# Changing a minibinder against chorismate mutase

This site on the chorismate mutase of a Gemmatimonadota bacterium poses a problem of mixed chemistry. Arginines and acidic residues lie among proline, leucine, valine and tryptophan, across helices and a loop, so a binder has to cover nonpolar surface without stranding the charges beside it.

Target sequence: MVGRMSADPLPDSTAGAQERLEELRERIIAVDDEIIQLIGERQDLVLEIGRIKESLGLPILDPTREARVVRRVAERSRALGVDEELTRDVIWRIISSARQTQSQRSSSEPPPKPTEPSPEP

Starting binder, 63 residues: SDKREAILNDLLENADEYADYYGMSTESLKERIRSDFAGLEDDEEPELYAEALENAKRDYEQQ

Predicted complex (target, then binder):
Amino acid sequence: MVGRMSADPLPDSTAGAQERLEELRERIIAVDDEIIQLIGERQDLVLEIGRIKESLGLPILDPTREARVVRRVAERSRALGVDEELTRDVIWRIISSARQTQSQRSSSEPPPKPTEPSPEP
Amino acid sequence: SDKREAILNDLLENADEYADYYGMSTESLKERIRSDFAGLEDDEEPELYAEALENAKRDYEQQ
Repeated sequence: MVGRMSADPLPDSTAGAQERLEELRERIIAVDDEIIQLIGERQDLVLEIGRIKESLGLPILDPTREARVVRRVAERSRALGVDEELTRDVIWRIISSARQTQSQRSSSEPPPKPTEPSPEP
Repeated sequence: SDKREAILNDLLENADEYADYYGMSTESLKERIRSDFAGLEDDEEPELYAEALENAKRDYEQQ
């Protein structure tokens, strides 16, 4: 977004430029904090979904759902002008972490029998 | 499409490679894959589905 960041003129001095640079670095730190917070919120949602799937006897692994998440991220990245290869790599890593977190929590309880699941829920 | 069917056939032929991380027999996983594919849209979803299976396998193998 062109107007996303104020269109401040470049500072007239080295000290002004250094001050502006530090201001921008502080804003990046704040953005990073928001990114981490959103990842945490996403992880909480994934864990709640996992609990619901367990109560319904549904499998945790859902490659159809994963494919749709990645497609949507690609579509949104294109629409927003965000680097699609970056967001694709990021979302796959987040999905991989979510899958492993759900497996760890399920493994702390008696696991379901993996070799004899019903072929259809 | 021909590409969608090629992806499906490849997954079915290699289903034994994925079965352990799904906790299913190979034949049960094949049935799951056929059912899942019936619901996929033609564009990007078949390739992304295959990638999801491969990523889960890779993660399982690193445990």

Every structure and binding outcome here was predicted, and none was measured. Each design was built on the current lead, initially the starting binder, and compared with it.

## Gly23Ile + Leu40Gln

Gly23Ile + Leu40Gln scored far below the current lead, and the complex could not be modelled reliably. Both changes fell in binder loops, where Leu40 had rested against target Thr64 and Gly23 had made no lasting contact. Losing either the nonpolar contact or glycine's backbone freedom could have been responsible.

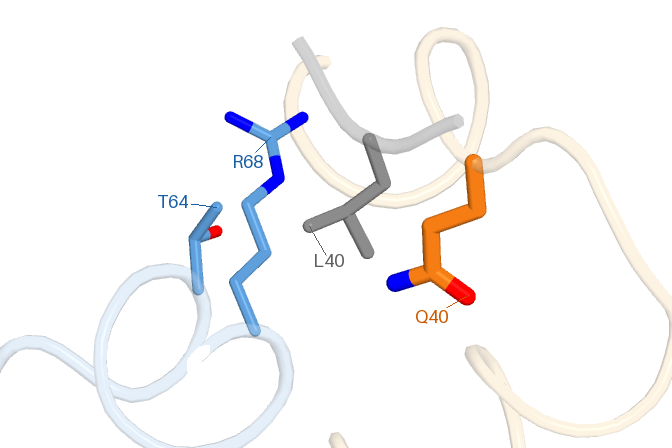
Leu40Gln near target Thr64 and Arg68, with the old side chain gray, the new one orange and target residues blue. Throughout, dashed lines are the polar contacts of just the one model drawn; the description keeps to bonds found in a majority of the models.

## Leu40Lys + Glu51Asp

Computed binding went down sharply with Leu40Lys + Glu51Asp, leaving no dependable placement for the binder. Its Glu51 had formed a salt bridge with target Arg88 and both touched and hydrogen-bonded to Trp92. Aspartate may have been too short for that, while lysine brought positive charge toward an arginine-rich surface.

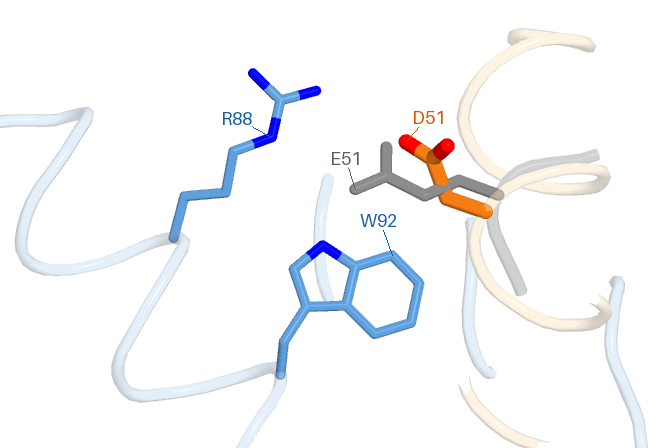
Glu51Asp with target Arg88 and Trp92.

## Glu51Asp + Ala52Val

Glu51Asp + Ala52Val was computed to be strongly unfavorable. Binder Asp51 still touched target Trp92 but lost the hydrogen bond and the Arg88 salt bridge. Binder Val52 added target Ala67 to alanine's contacts with Pro63, Glu66 and Trp92. Contacts elsewhere rearranged, suggesting that the extra bulk may have shifted the binder.

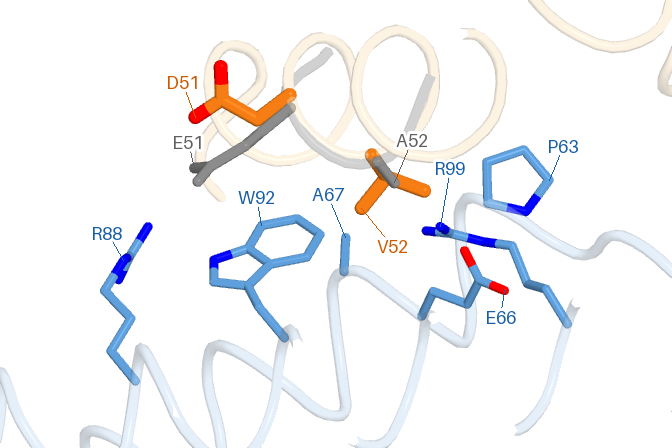
Ala52Val and Glu51Asp among target Pro63, Glu66, Ala67, Arg88 and Trp92.

## Glu41Thr + Tyr49Leu

Glu41Thr + Tyr49Leu scored well below the current lead, with an uncertain binding geometry. The changes removed the binder carboxylate that had paired with target Arg71 and the ring that had covered target Pro63 and Thr64. Aromatic rings stack well on proline, so either loss could have mattered.

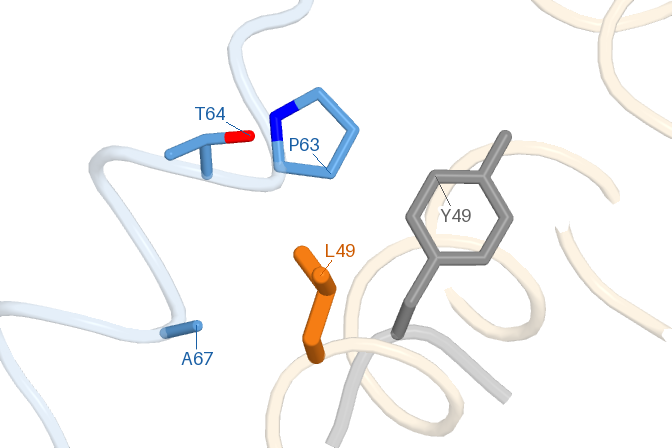
Tyr49Leu beside target Pro63, Thr64 and Ala67.

## Glu51Gln + Ala56Asp

With Glu51Gln + Ala56Asp, computed binding went down. Binder Gln51 stayed against target Trp92 without glutamate's polar bonds. Binder Asp56 gained a salt bridge to target Arg99, which alanine had only touched, but also approached target Glu66, where repulsion may have offset the gain.

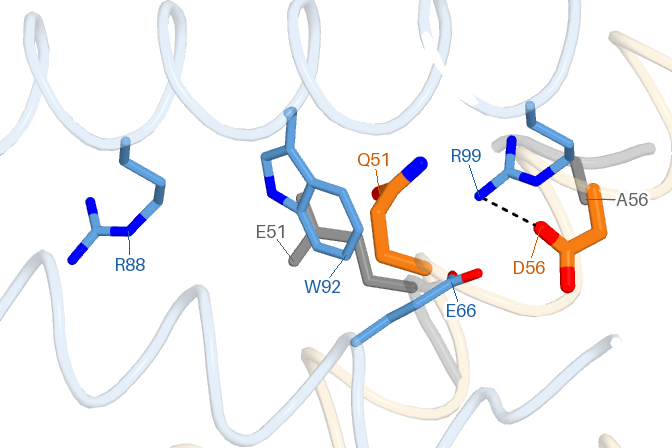
Ala56Asp and Glu51Gln with target Glu66, Arg88, Trp92 and Arg99.

## Asp59Val

Asp59Val was computed to be unfavorable. The binder's aspartate had hydrogen-bonded to target Ser96 and paired with Arg99, whereas valine merely leaned on Ser96. New hydrogen bonds from binder Ala52 and Asn55 apparently did not compensate, which argued for a carboxylate at this polar end of the site.

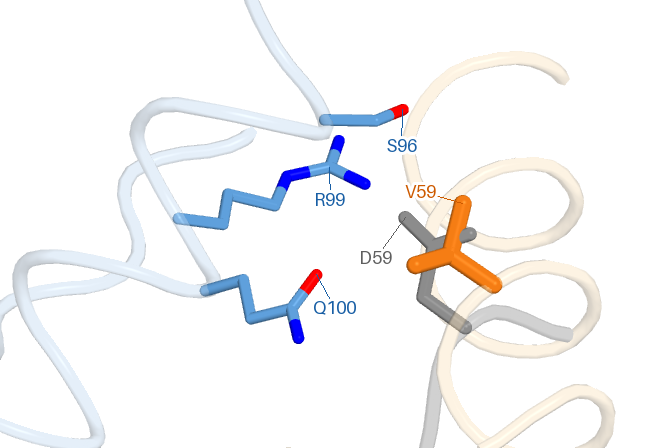
Asp59Val facing target Ser96, Arg99 and Gln100.

## Glu41Pro + Leu48Ala

Glu41Pro + Leu48Ala sent computed binding far down and yielded no trustworthy complex. Binder Leu48 had lain across target Ala67, Val70 and Arg71, a patch alanine probably could not fill. Proline also removed the binder loop's salt bridge to Arg71, so the cause remained ambiguous.

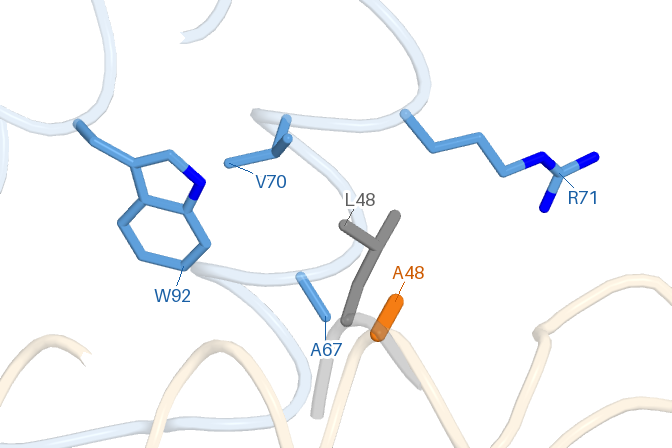
Leu48Ala over target Ala67, Val70, Arg71 and Trp92.

## Met24Val + Leu53Tyr

The design with Met24Val + Leu53Tyr scored far below the current lead. Binder position 24 made no persistent target contact either way, and Tyr53 touched target Pro63 as leucine had. Binder residues 39 to 41, however, let go of target Arg68, Thr64 and Arg71 as Arg32 and Asp36 found new partners. The larger ring or an altered binder fold may have moved the interface.

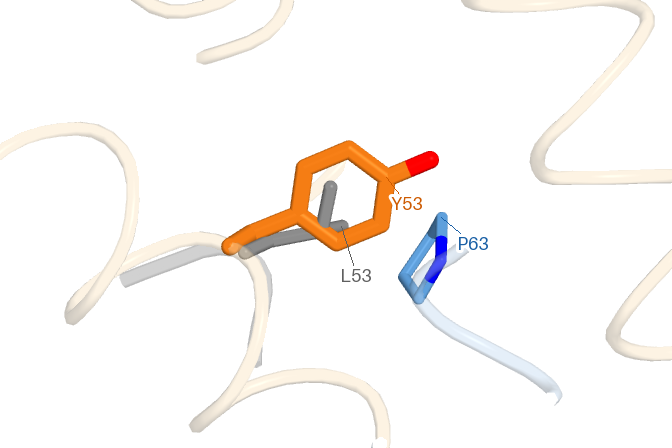
Leu53Tyr against target Pro63.

## Tyr22Glu + Lys57Leu

Tyr22Glu + Lys57Leu scored above the current lead and replaced it. Binder Tyr22 had touched target Leu61 and Pro63. Glutamate instead ran along target Pro59, Ile60 and Leu61, hydrogen-bonding to the backbone of the last two. Exposed loop amides suit a carboxylate, which offered a plausible explanation. Binder position 57 had no stable target contact before or after, though leucine could have helped indirectly.

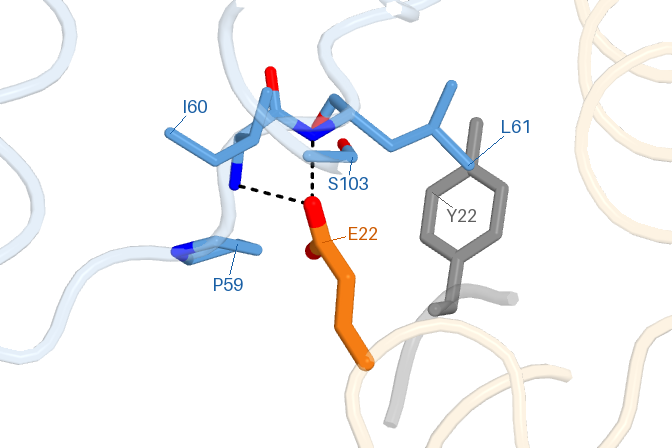
Tyr22Glu along target Pro59, Ile60 and Leu61, with the old binder overlaid on the new pose.

## Glu22Tyr + Ala56Tyr

Glu22Tyr + Ala56Tyr was computed to be highly unfavorable. The binder's restored Tyr22 touched only target Leu61, giving up the backbone hydrogen bonds, and neighboring Tyr21 lost its contact with that leucine. Binder Tyr56 met target Arg99 just as alanine had, adding bulk without a new partner.

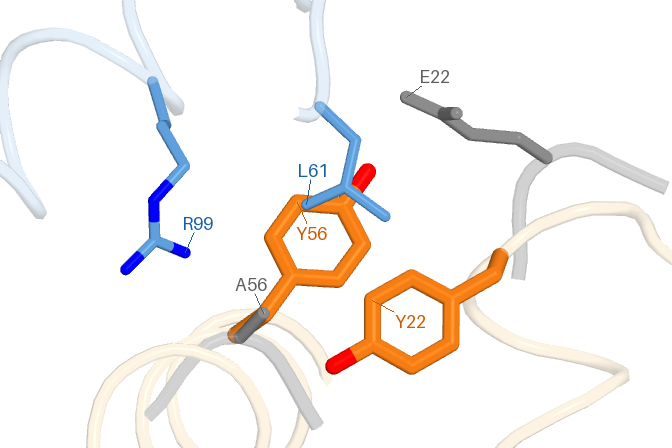
Glu22Tyr and Ala56Tyr near target Leu61 and Arg99, with the old binder overlaid on the new pose.

## Glu22Tyr + Asp59Glu

Computed binding dropped steeply for Glu22Tyr + Asp59Glu. Binder Glu59 preserved the bonds to target Ser96 and Arg99 but lacked aspartate's contact with Gln100. Binder Tyr22 again forfeited the hydrogen bonds to the target loop, the more conspicuous loss, although the longer acid may also have contributed.

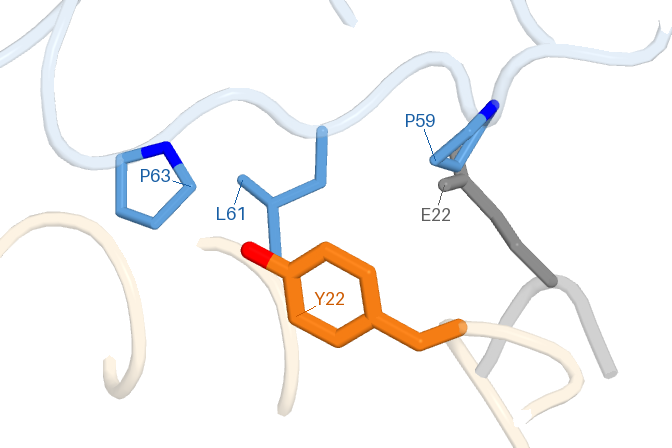
Glu22Tyr near target Pro59, Leu61 and Pro63, with the old binder overlaid on the new pose.

## Asn55Tyr

Asn55Tyr scored below the current lead. The binder backbone at this position had hydrogen-bonded to target Arg99. With tyrosine, that bond disappeared and the side chain settled against target Trp92, so a new aromatic contact was not enough for a predicted gain.

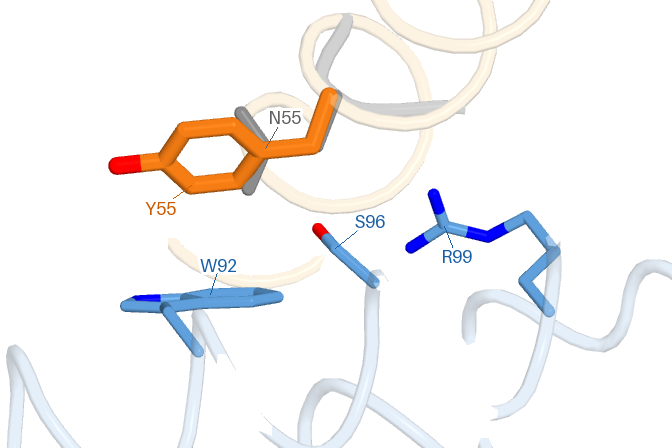
Asn55Tyr beside target Trp92, Ser96 and Arg99.

## Glu22Tyr + Glu41Asp

For Glu22Tyr + Glu41Asp, computed binding went down. Binder Tyr22 once more kept only target Leu61, while the shorter Asp41 lost glutamate's glancing contact with target Arg68 and Arg71. The repeated declines with Tyr22 pointed toward a preference for glutamate, though the reversal was never tested alone.

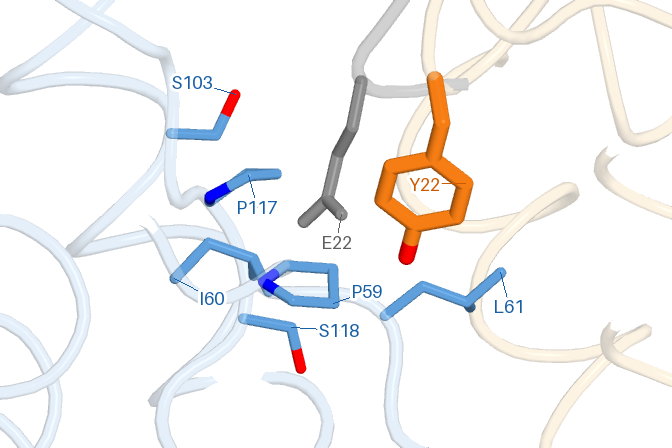
Glu22Tyr with target Pro59, Ile60, Leu61 and Ser103.

## Asn55Arg

Asn55Arg left computed binding essentially unchanged. Like tyrosine, the binder's arginine touched target Trp92 and lost the backbone bond to Arg99, so that loss alone could not explain the tyrosine result. A flexible side chain may simply have fitted more easily than a rigid ring.

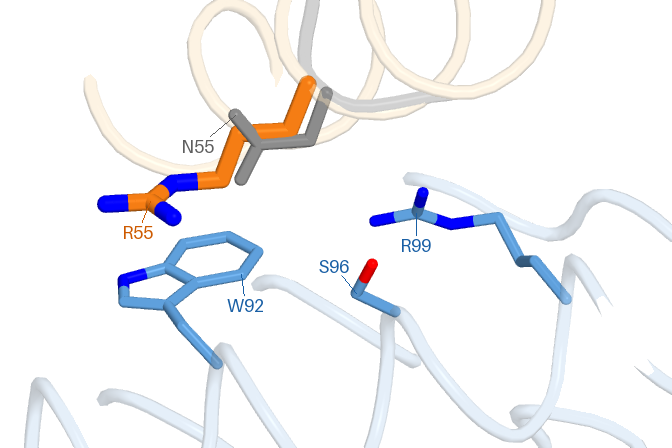
Asn55Arg beside target Trp92, Ser96 and Arg99.

## Tyr21Met + Glu51Met

Computed binding went up with Tyr21Met + Glu51Met, and both changes were carried forward. Binder Met21 only grazed target Leu61, where tyrosine had sat firmly, and Glu22 lost its hydrogen bond to that residue's backbone. Binder Glu51 had by then been touching target Trp92 without polar bonds, and methionine kept the contact. An uncharged, sulfur-containing chain may have suited the indole better, but neither change was isolated.

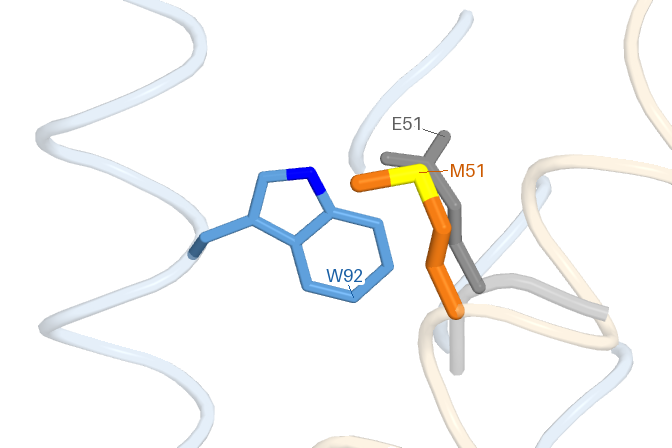
Glu51Met against target Trp92.

## Glu41Leu + Ala52Leu

Glu41Leu + Ala52Leu scored far below the current lead, and its position on the target was left in doubt. Binder Glu41 had paired with target Arg71, while Ala52 had nestled among target Pro63, Glu66 and Trp92. As with valine earlier, crowding at position 52 was plausible, as was a cost from the missing charge.

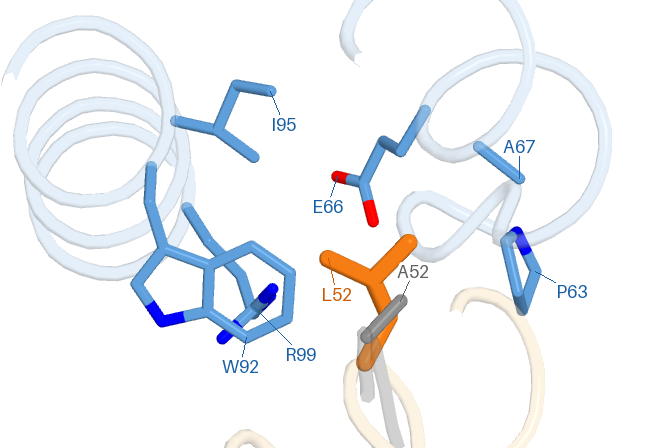
Ala52Leu among target Pro63, Glu66, Ala67 and Trp92.

## Met51Ile + Asn55Phe

The pair Met51Ile + Asn55Phe was computed to be unfavorable. Binder Ile51 retained methionine's contact with target Trp92, and Phe55 pressed on the same ring, which asparagine had only brushed. Branched isoleucine may have fitted less well, or phenylalanine may have shared tyrosine's apparent difficulty at position 55.

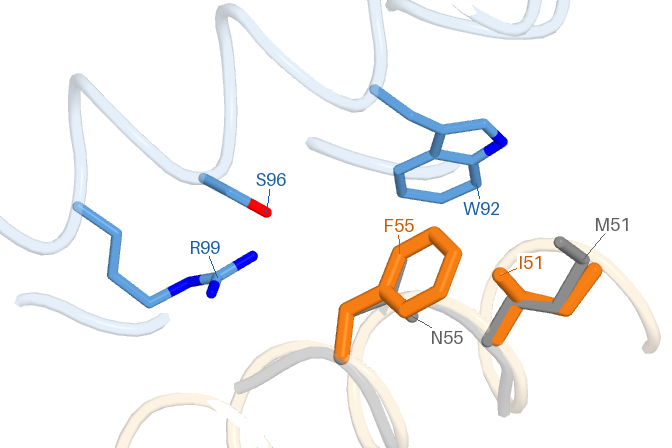
Asn55Phe and Met51Ile around target Trp92, Ser96 and Arg99.

## Pro46Ala

Pro46Ala raised computed binding and gave a new current lead. Neither residue, near the start of the binder's third helix, made sustained target contact, but binder Asp42 and Glu44 gained salt bridges to target Arg71. Relieving proline's backbone constraint may have let this acidic stretch align better.

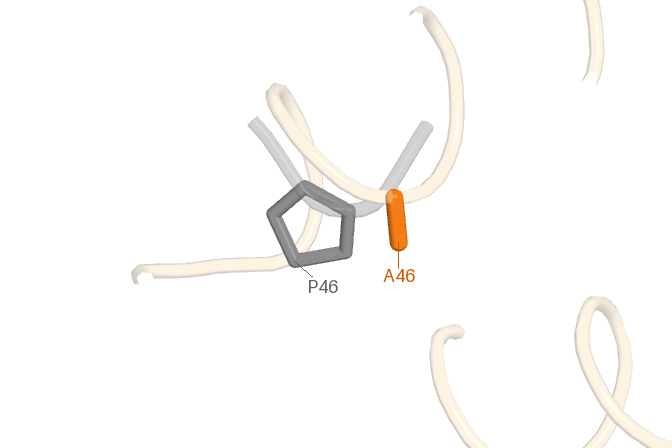
Pro46Ala, with no target residue close enough to be drawn.

## Glu22Gln + Leu48Val

Glu22Gln + Leu48Val was computed to be very unfavorable. Binder Gln22 touched target Leu61, as glutamate had in the current lead. Binder Val48 kept target Ala67 and Val70 but traded Arg71 for Trp92, while binder Leu40 and Glu45 lost packing against target Thr64 and Arg68. The shorter side chain may have loosened this region, though the lost charge could also have counted.

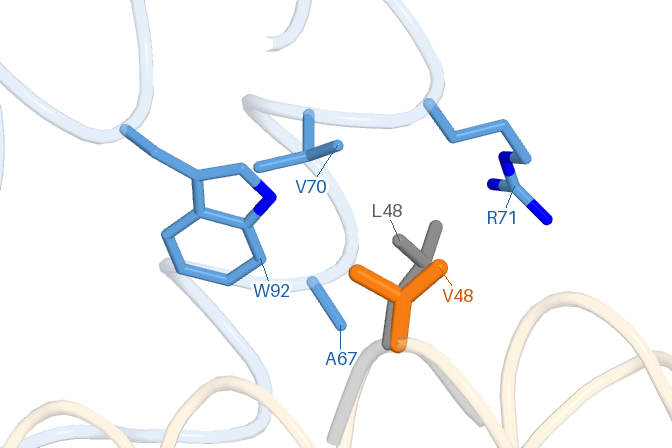
Leu48Val over target Ala67, Val70, Arg71 and Trp92.

## What this target wants from a binder

The best design combined Tyr21Met + Tyr22Glu + Pro46Ala + Glu51Met + Lys57Leu. It scored far above the starting binder, with a confidently predicted interface.

Final sequence: SDKREAILNDLLENADEYADMEGMSTESLKERIRSDFAGLEDDEEAELYAMALENALRDYEQQ

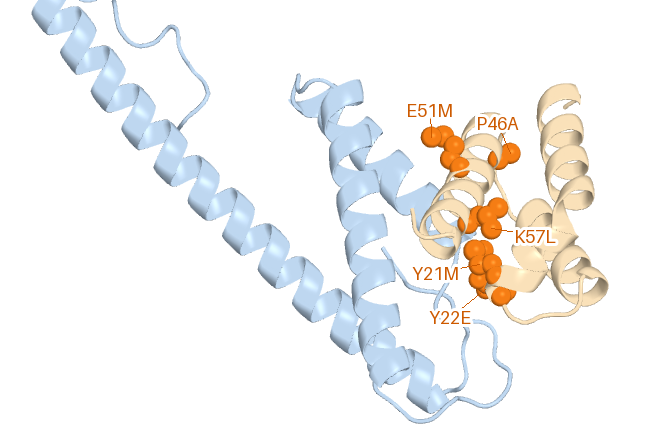
The final complex, with the target pale blue, the binder pale orange and side chains that differ from the start as orange spheres.

The predictions favored a closely fitted, largely nonpolar center on the binder's third helix: Leu48 across target Ala67, Val70 and Arg71, Tyr49 and Leu53 on target Pro63, small Ala52 between target Pro63 and Trp92, and flexible Met51 against that tryptophan. Binder Leu40 covered target Thr64, and Ala56 sat against target Leu61 and Arg99. Most of these preferences were inferred from paired changes.

Around that center, they favored acids facing the target's arginines. Binder Glu41, Asp42, Glu44 and Glu45 gathered at target Arg71, with Glu45 also reaching Arg68, while binder Asp59 engaged target Ser96 and Arg99. At the target loop, binder Arg32 hydrogen-bonded to the Leu61 backbone and Glu22 appeared preferable to tyrosine, although its own backbone bonds did not persist. Just off the interface, alanine was favored over proline at binder position 46.

The predictions argued against shortening binder Leu48, enlarging Ala52, Leu53 or Ala56, making position 40 polar, placing an aromatic ring at 55, or removing the carboxylates at 41 and 59.